# Side-chain swaps in a minibinder against a Clostridium ASCH domain-containing protein

The target was an ASCH domain-containing protein from Clostridium.

Target sequence: MEHYMTLFEKPFNLIKSREKIIEVRLNDKKRQLIRIGDLITFYKFPEKEEILTVKVLDKYVFEDFEQLYSNFDFSLFGCEEYTMKRMIDETYAIYTSEQEKVYGALGIKICLI

Starting binder sequence: VFEEIERLLEELEELFFSLSPSEQREFISILVKLVRRAEEVIRRASDGNSSFGREILERLLRFAYRLEIYLEDEDEQ

Modelled complex:
Amino acid sequence: MEHYMTLFEKPFNLIKSREKIIEVRLNDKKRQLIRIGDLITFYKFPEKEEILTVKVLDKYVFEDFEQLYSNFDFSLFGCEEYTMKRMIDETYAIYTSEQEKVYGALGIKICLI
Amino acid sequence: VFEEIERLLEELEELFFSLSPSEQREFISILVKLVRRAEEVIRRASDGNSSFGREILERLLRFAYRLEIYLEDEDEQ
């Protein structure tokens, strides 16, 4: 199955350079459809002119983003020098705590194809 | 300064949700263009100390990204 998503330019570039291995999303109804072996095509925000296609190698579901981030080395997210506070602050710039409570957090392990 | 920007972003978000889908897409497009032009102005005016201005513009770009993700998810839910 193929999925399509917009991705902010920095994490997009980190996947392109193979520095970021796990993408983080809200585990909403649409993300719940993602299966191991599926393809994801990312469009680079804001211009959406550049794309990357990755294969889903694994998926990890947690009750919240803090638990997800606590279970992995931050380098896997492309955030080696980040503190937990910075990880959470940047996550909440995109998602609300209400969305987090309803859906939980999803880590998607990926590789370039 | 950041507190004032955050309040303005809340007002912009309320306006955004009052718009039609086509107007919402145009709103994001205009916001991105504004940020890109402001980045160029700051770069030309910079004497090597532009980190504060770049942080503000990064916050605006992340705000635009959040709106983009909202539209992407709403259309597909």

All structures and binding outcomes described here were predicted by computation, and none was measured.

1. Leu61→Phe, in the binder's third helix, left predicted binding essentially unchanged. Leucine had rested against target Phe8, Phe45 and Pro46. The ring kept Phe8 and Pro46 but lost Phe45, so extra hydrophobic bulk brought no evident benefit. The starting design remained the parent sequence.

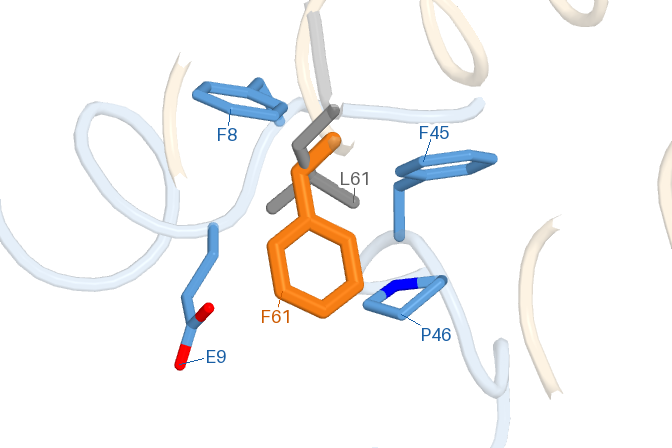
Binder Leu61→Phe beside target Phe8, Glu9, Phe45 and Pro46, with the old side chain gray, the new one orange and the target's residues blue. These views use one predicted model apiece and draw its polar contacts as dashes; the description keeps to bonds found in a majority of the models.

2. Arg62→Thr with Tyr65→Ala, both in helix 3, was predicted to bind more weakly and was dropped. Arg62 had touched target Phe8, while Tyr65 lay against target Thr6, Leu7, Phe8, Phe45 and Ile94 and hydrogen-bonded to the Thr6 backbone. The variant could not be placed reliably on the target. Removing such a well-surrounded ring was the likelier cause, although the swaps were not separated.

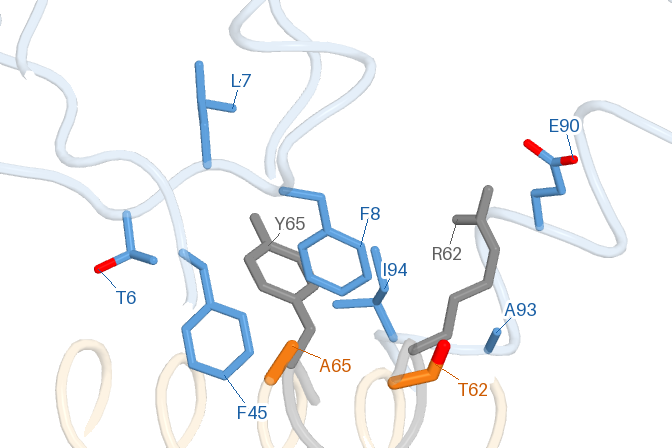
Binder Tyr65→Ala and Arg62→Thr, with target Thr6, Leu7, Phe8, Phe45, Glu90, Ala93 and Ile94.

3. Leu61→Ile scored about level with the parent sequence and was not kept. Isoleucine reached the same target residues, Phe8, Phe45 and Pro46, suggesting that this spot was indifferent to where the side chain branched.

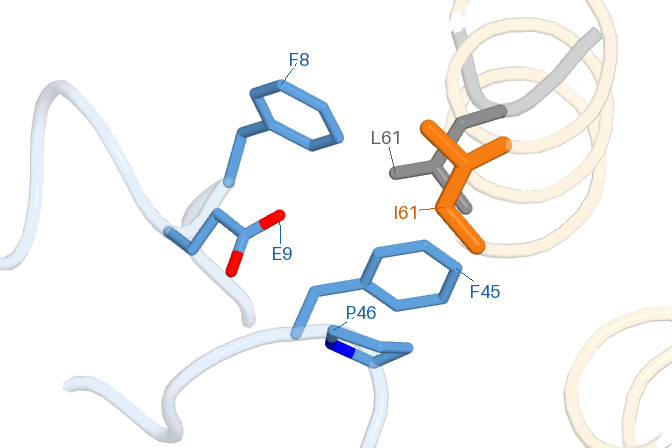
Binder Leu61→Ile near target Phe8, Glu9, Phe45 and Pro46.

4. Asp73→Ala, at the end of helix 3, improved predicted binding. The aspartate had formed a salt bridge with target Arg31 but also sat close to the negative charge of target Asp28. Alanine only grazed Asp28, Lys30 and Arg31. In this setting, relief from repulsion may have outweighed the lost salt bridge. The variant became the parent sequence.

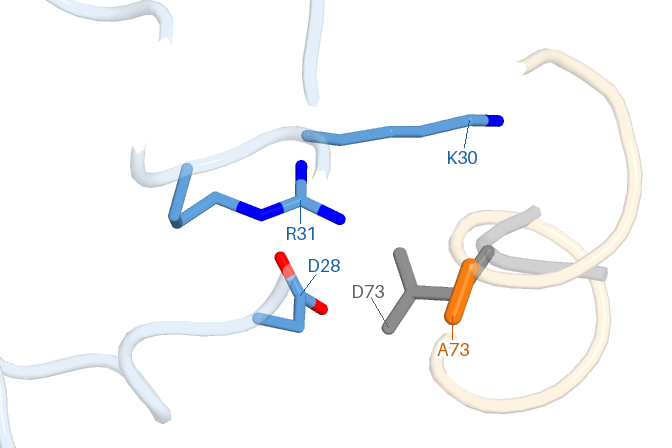
Binder Asp73→Ala with target Asp28, Lys30 and Arg31.

5. Leu61→Lys with Glu74→Lys, both in helix 3, made no appreciable difference to predicted binding. Lys61 kept target Phe8 and exchanged Phe45 and Pro46 for a salt bridge to target Glu9. Position 74, previously without a lasting contact, gained a main-chain hydrogen bond to target Lys30. However, binder Arg36 lost its contact with target Pro46 and its salt bridge to target Glu47, and binder Glu39 came near that same acid. Gains and losses may have cancelled, and neither swap was retained.

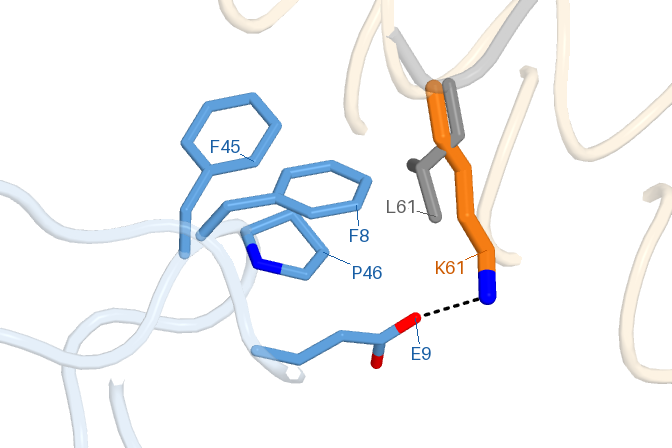
Binder Leu61→Lys beside target Phe8, Glu9, Phe45 and Pro46.

6. With Arg36→Lys, in helix 2, predicted binding held steady. Arginine had paired with target Glu9 and Glu47 and leaned on Pro46, whereas lysine engaged only Glu47, by packing and a salt bridge. The longer reach of arginine seemed dispensable. The parent sequence stood.

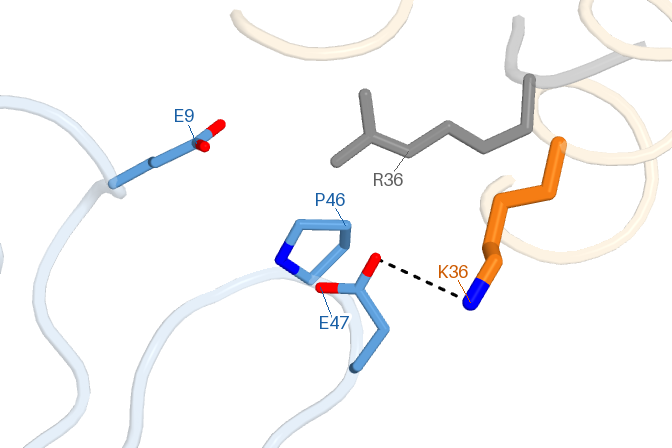
Binder Arg36→Lys with target Glu9, Pro46 and Glu47.

7. Glu6→Gln, in helix 1, was neither superior nor inferior by the score and was set aside. Neither side chain made a persistent contact with the target, so removing the charge had little to act on.

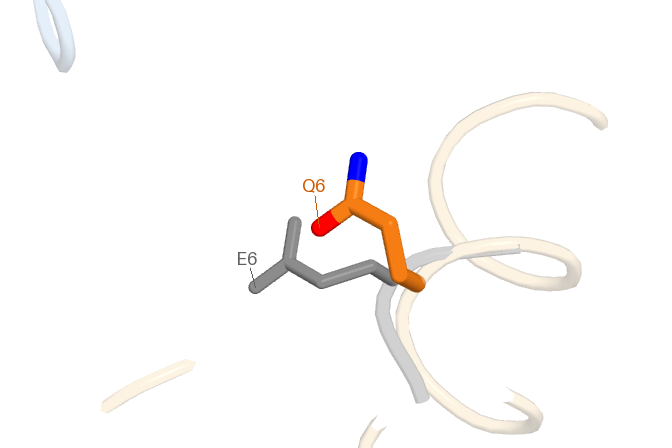
Binder Glu6→Gln, with no target residue near enough to draw.

8. Ala64→Gly in helix 3, with Asp75→Thr in the tail after it, left predicted binding about the same. Glycine largely gave up alanine's packing on target Phe45, and binder Leu61 lost that ring too. Meanwhile, position 75 went from brushing target Lys30 to a main-chain hydrogen bond with it, and binder Tyr65 regained its bond to the target Thr6 backbone, which the parent sequence lacked. The polar gains perhaps offset the poorer packing. The variant was not adopted.

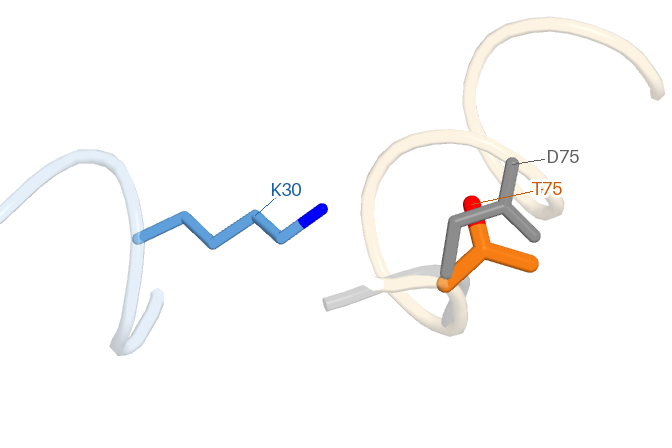
Binder Asp75→Thr next to target Lys30.

9. Leu61→Gly, Arg62→Ile and Ala73→Asp, all in helix 3, together matched the parent sequence by the score and were not carried forward. Gly61 scarcely reached target Phe8 and Phe45, while Ile62 kept Phe8 and added target Ala93. Asp73 again approached target Asp28, but now bridged to both Lys30 and Arg31. Binder Tyr65 gained hydrogen bonds to target Arg25 and the Thr6 backbone, whereas binder Arg66 lost its bond to the target Ala93 backbone and binder Ile69 left target Ile94. Evidently neither a side chain at 61 nor alanine at 73 was indispensable, though other changes may have compensated.

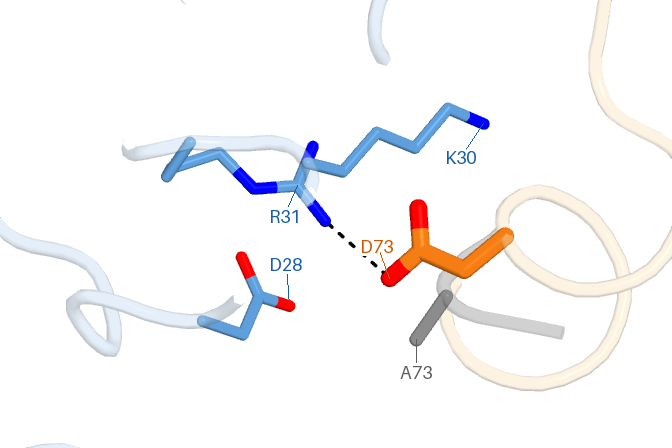
Binder Ala73→Asp with target Asp28, Lys30 and Arg31.

10. Val32→Met in helix 2, with Tyr65→Trp and Glu72→Leu in helix 3, was predicted to bind far more weakly and was rejected. Val32 had touched target Pro46, and Tyr65 had fitted among the target's hydrophobic residues around Phe8. Glu72 had lain along target Met5 and Thr6, hydrogen-bonding to Thr6, including its backbone, and through its own main chain to target Lys30. No trustworthy binding geometry emerged for the variant. Crowding by larger side chains and loss of the carboxylate were both plausible, but the blame could not be divided.

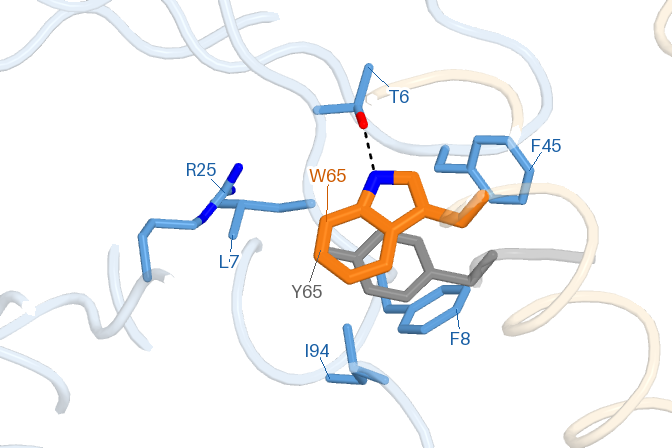
Binder Tyr65→Trp among target Thr6, Leu7, Phe8, Arg25, Phe45 and Ile94.

11. Asn49→Ala, in the loop between helices 2 and 3, had no real effect on predicted binding. The position made no stable target contact before or after, and the parent sequence kept its asparagine.

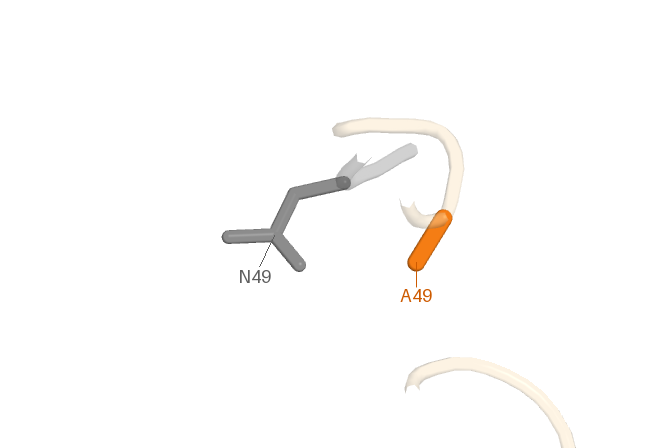
Binder Asn49→Ala, with the old binder laid onto the new pose and no target residue close enough to draw.

12. Glu72→Leu with Glu76→Gln, in the tail, reduced predicted binding, and the variant was discarded. Its position on the target was uncertain. Glu76 had only skimmed target Lys30, so suspicion fell mainly on position 72. Leucine could offer packing against target Met5, but its side chain cannot accept hydrogen bonds from Thr6.

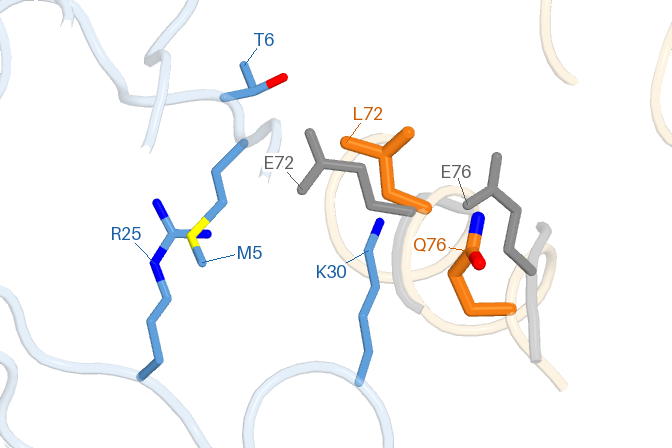
Binder Glu72→Leu and Glu76→Gln, with target Met5, Thr6, Arg25 and Lys30.

13. Ile28→Val in helix 2, with Arg62→Glu, gave no clear change in predicted binding and was not kept. Valine lost a marginal contact with target Phe45, while Glu62 packed on target Phe8 and also Ala93. Binder Tyr65 recovered its bond to the target Thr6 backbone as binder Arg66 lost its bond to the Ala93 backbone. That the charge could be reversed suggested position 62 did not need to be positive.

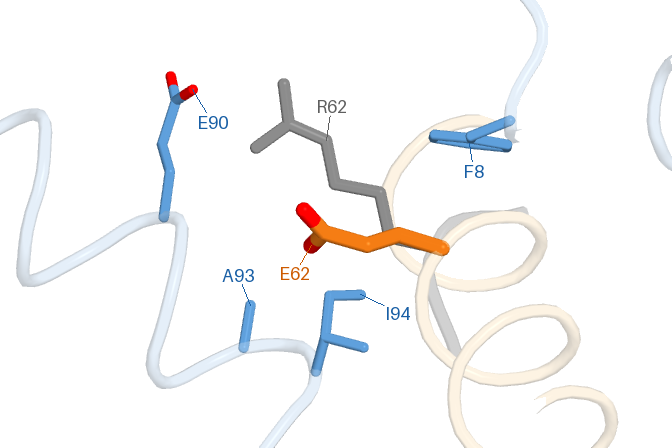
Binder Arg62→Glu near target Phe8, Glu90, Ala93 and Ile94.

14. Arg62→Val was predicted to bind more tightly and became the parent sequence. Valine packed on target Phe8, as arginine had. Again binder Tyr65 gained the bond to the target Thr6 backbone and binder Arg66 lost the one to Ala93. A compact nonpolar group may suit the Phe8 ring, but the same exchange of bonds had accompanied Ile62 and Glu62 without a net gain, so the contacts did not fully explain the result.

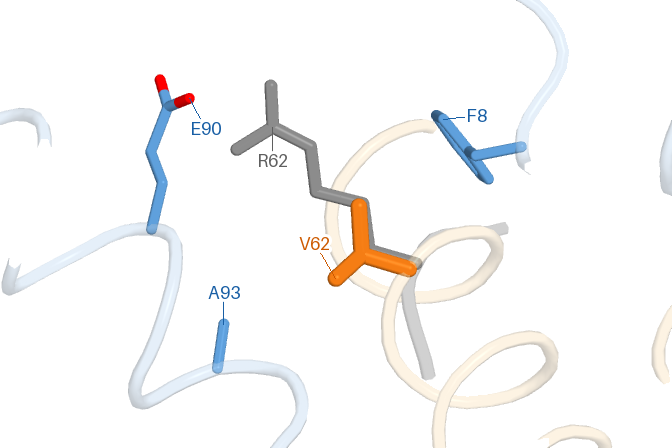
Binder Arg62→Val near target Phe8, Glu90 and Ala93.

15. Leu61→Val, Tyr65→His and Glu72→Met together were far inferior by the score and were abandoned. No dependable arrangement of the complex was found. Histidine is smaller and more polar than the tyrosine that had nestled against target Leu7, Phe8, Phe45 and Ile94, and methionine is a poor substitute for a carboxylate bonded to target Thr6. Since position 61 had tolerated varied side chains, the other swaps were the more probable causes.

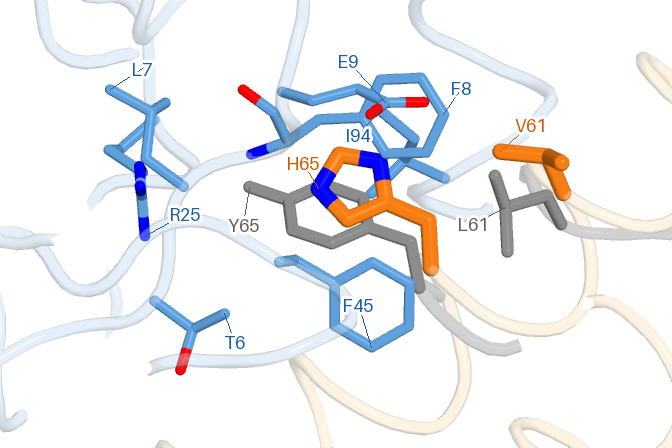
Binder Tyr65→His and Leu61→Val, with the variant laid onto the earlier design's pose beside target Thr6, Leu7, Phe8, Glu9, Arg25, Phe45 and Ile94.

16. Arg36→Lys, Asp75→Glu and Glu76→Pro improved predicted binding, and all were carried into the parent sequence. Lys36 kept the salt bridge to target Glu47 but let go of Glu9 and Pro46. In the tail, Glu75 made a main-chain hydrogen bond to target Lys30, which aspartate had only brushed, and Pro76 lightly touched Lys30 where glutamate had made no lasting contact. Binder Glu58 moved away from the like charge of target Glu9, although binder Arg25 approached target Lys48. Lys36 alone had been neutral in an earlier background, so a better-seated tail may have helped, but neither tail swap was tested alone.

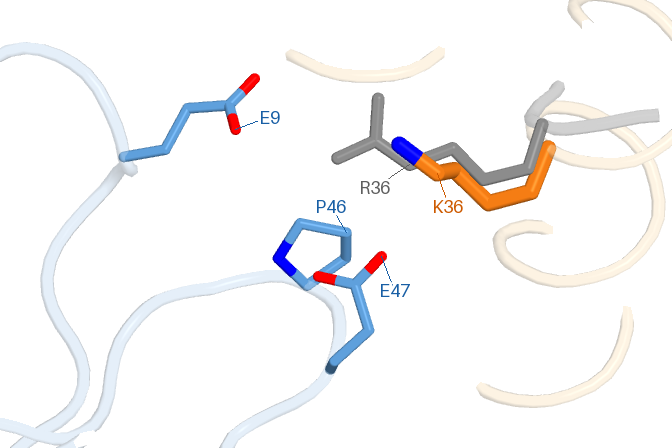
Binder Arg36→Lys beside target Glu9, Pro46 and Glu47.

17. After Phe52→Leu, early in helix 3, predicted binding was effectively unchanged. Neither residue engaged the target consistently, and the swap was not taken up.

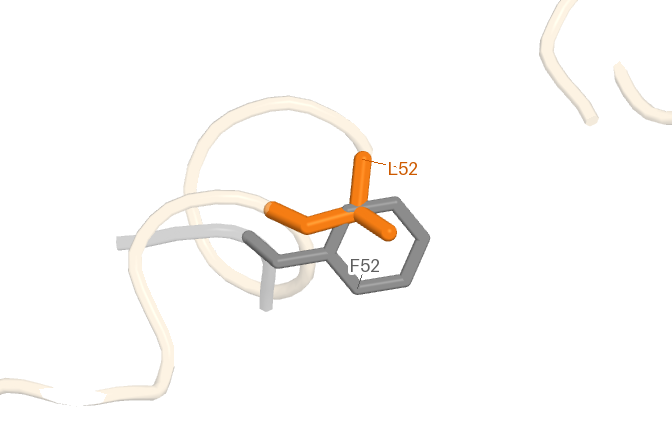
Binder Phe52→Leu, with no target residue within drawing range.

18. Tyr65→Trp with Glu72→Asp was predicted to bind more weakly and was dropped. Tryptophan covered the same target residues as tyrosine but lost the hydrogen bonds to the backbone of target Thr6 and Phe8, and binder Leu61 came off target Phe45. The shorter Asp72 no longer reached target Met5 or Thr6, forming salt bridges with target Lys30 and Arg31 instead. Both swaps kept their general chemical character, which suggested that precise hydrogen bonding to the target's strand mattered more than aromatic bulk or charge alone.

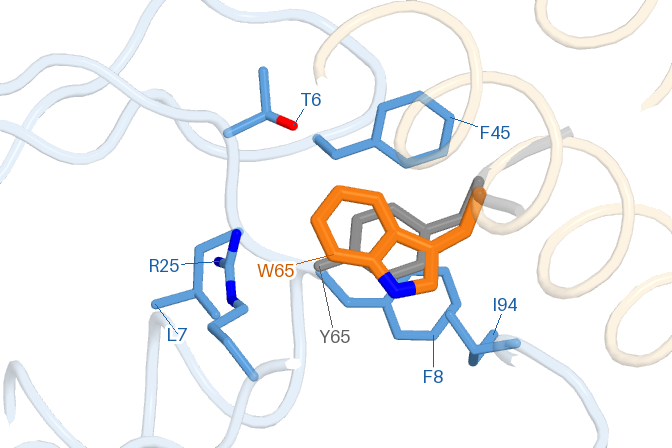
Binder Tyr65→Trp with target Thr6, Leu7, Phe8, Arg25, Phe45 and Ile94.

19. Ile42→Leu in helix 2, with Leu61→Arg, was superior by the score and was kept. Position 42 had no regular target contact in either form. Arg61 retained target Phe8 but gave up Phe45 and Pro46, and no salt bridge to target Glu9 appeared. The contacts did not account for the gain, and it could not be assigned to either swap.

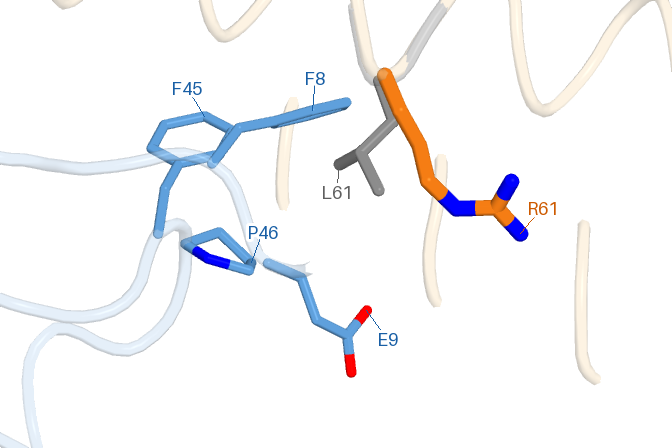
Binder Leu61→Arg near target Phe8, Glu9, Phe45 and Pro46.

That variant was the best of the run. It carried Arg36→Lys, Ile42→Leu, Leu61→Arg, Arg62→Val, Asp73→Ala, Asp75→Glu and Glu76→Pro, had a confidently modelled interface, and was predicted to bind far more tightly than the starting design.

Final binder sequence: VFEEIERLLEELEELFFSLSPSEQREFISILVKLVKRAEEVLRRASDGNSSFGREILERLRVFAYRLEIYLEAEEPQ

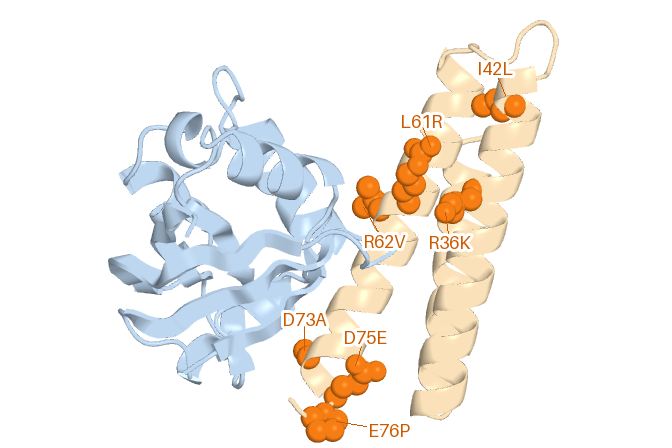
The whole final complex, with the target pale blue, the binder pale orange and side chains that differ from the start as orange spheres.

The predictions favored a binder whose third helix carried Tyr65 and Glu72. Tyrosine supplied a ring for target Leu7, Phe8, Phe45 and Ile94, and glutamate had the length to lie along target Met5 and Thr6, with both hydrogen-bonding to the Thr6 backbone. Every variant that altered either was predicted to bind more weakly, although each also carried another swap. Around them in the final model, binder Val32 and Ala64 offered small nonpolar groups to target Phe45, Arg66 and Ile69 covered target Ile94, and Lys36 and Glu68 paired with target Glu47 and Lys48, respectively.

The predicted gains came from outside that core. They favored valine at binder position 62 against target Phe8, alanine at 73 near target Asp28 and, less certainly, a tail that met target Lys30 through its main chain. Binder position 61 accepted many side chains, with arginine in the best design, while single swaps at 6, 49 and 52 changed little. The predictions argued chiefly against resizing the ring at 65 and against shortening the acid at 72 or making it hydrophobic.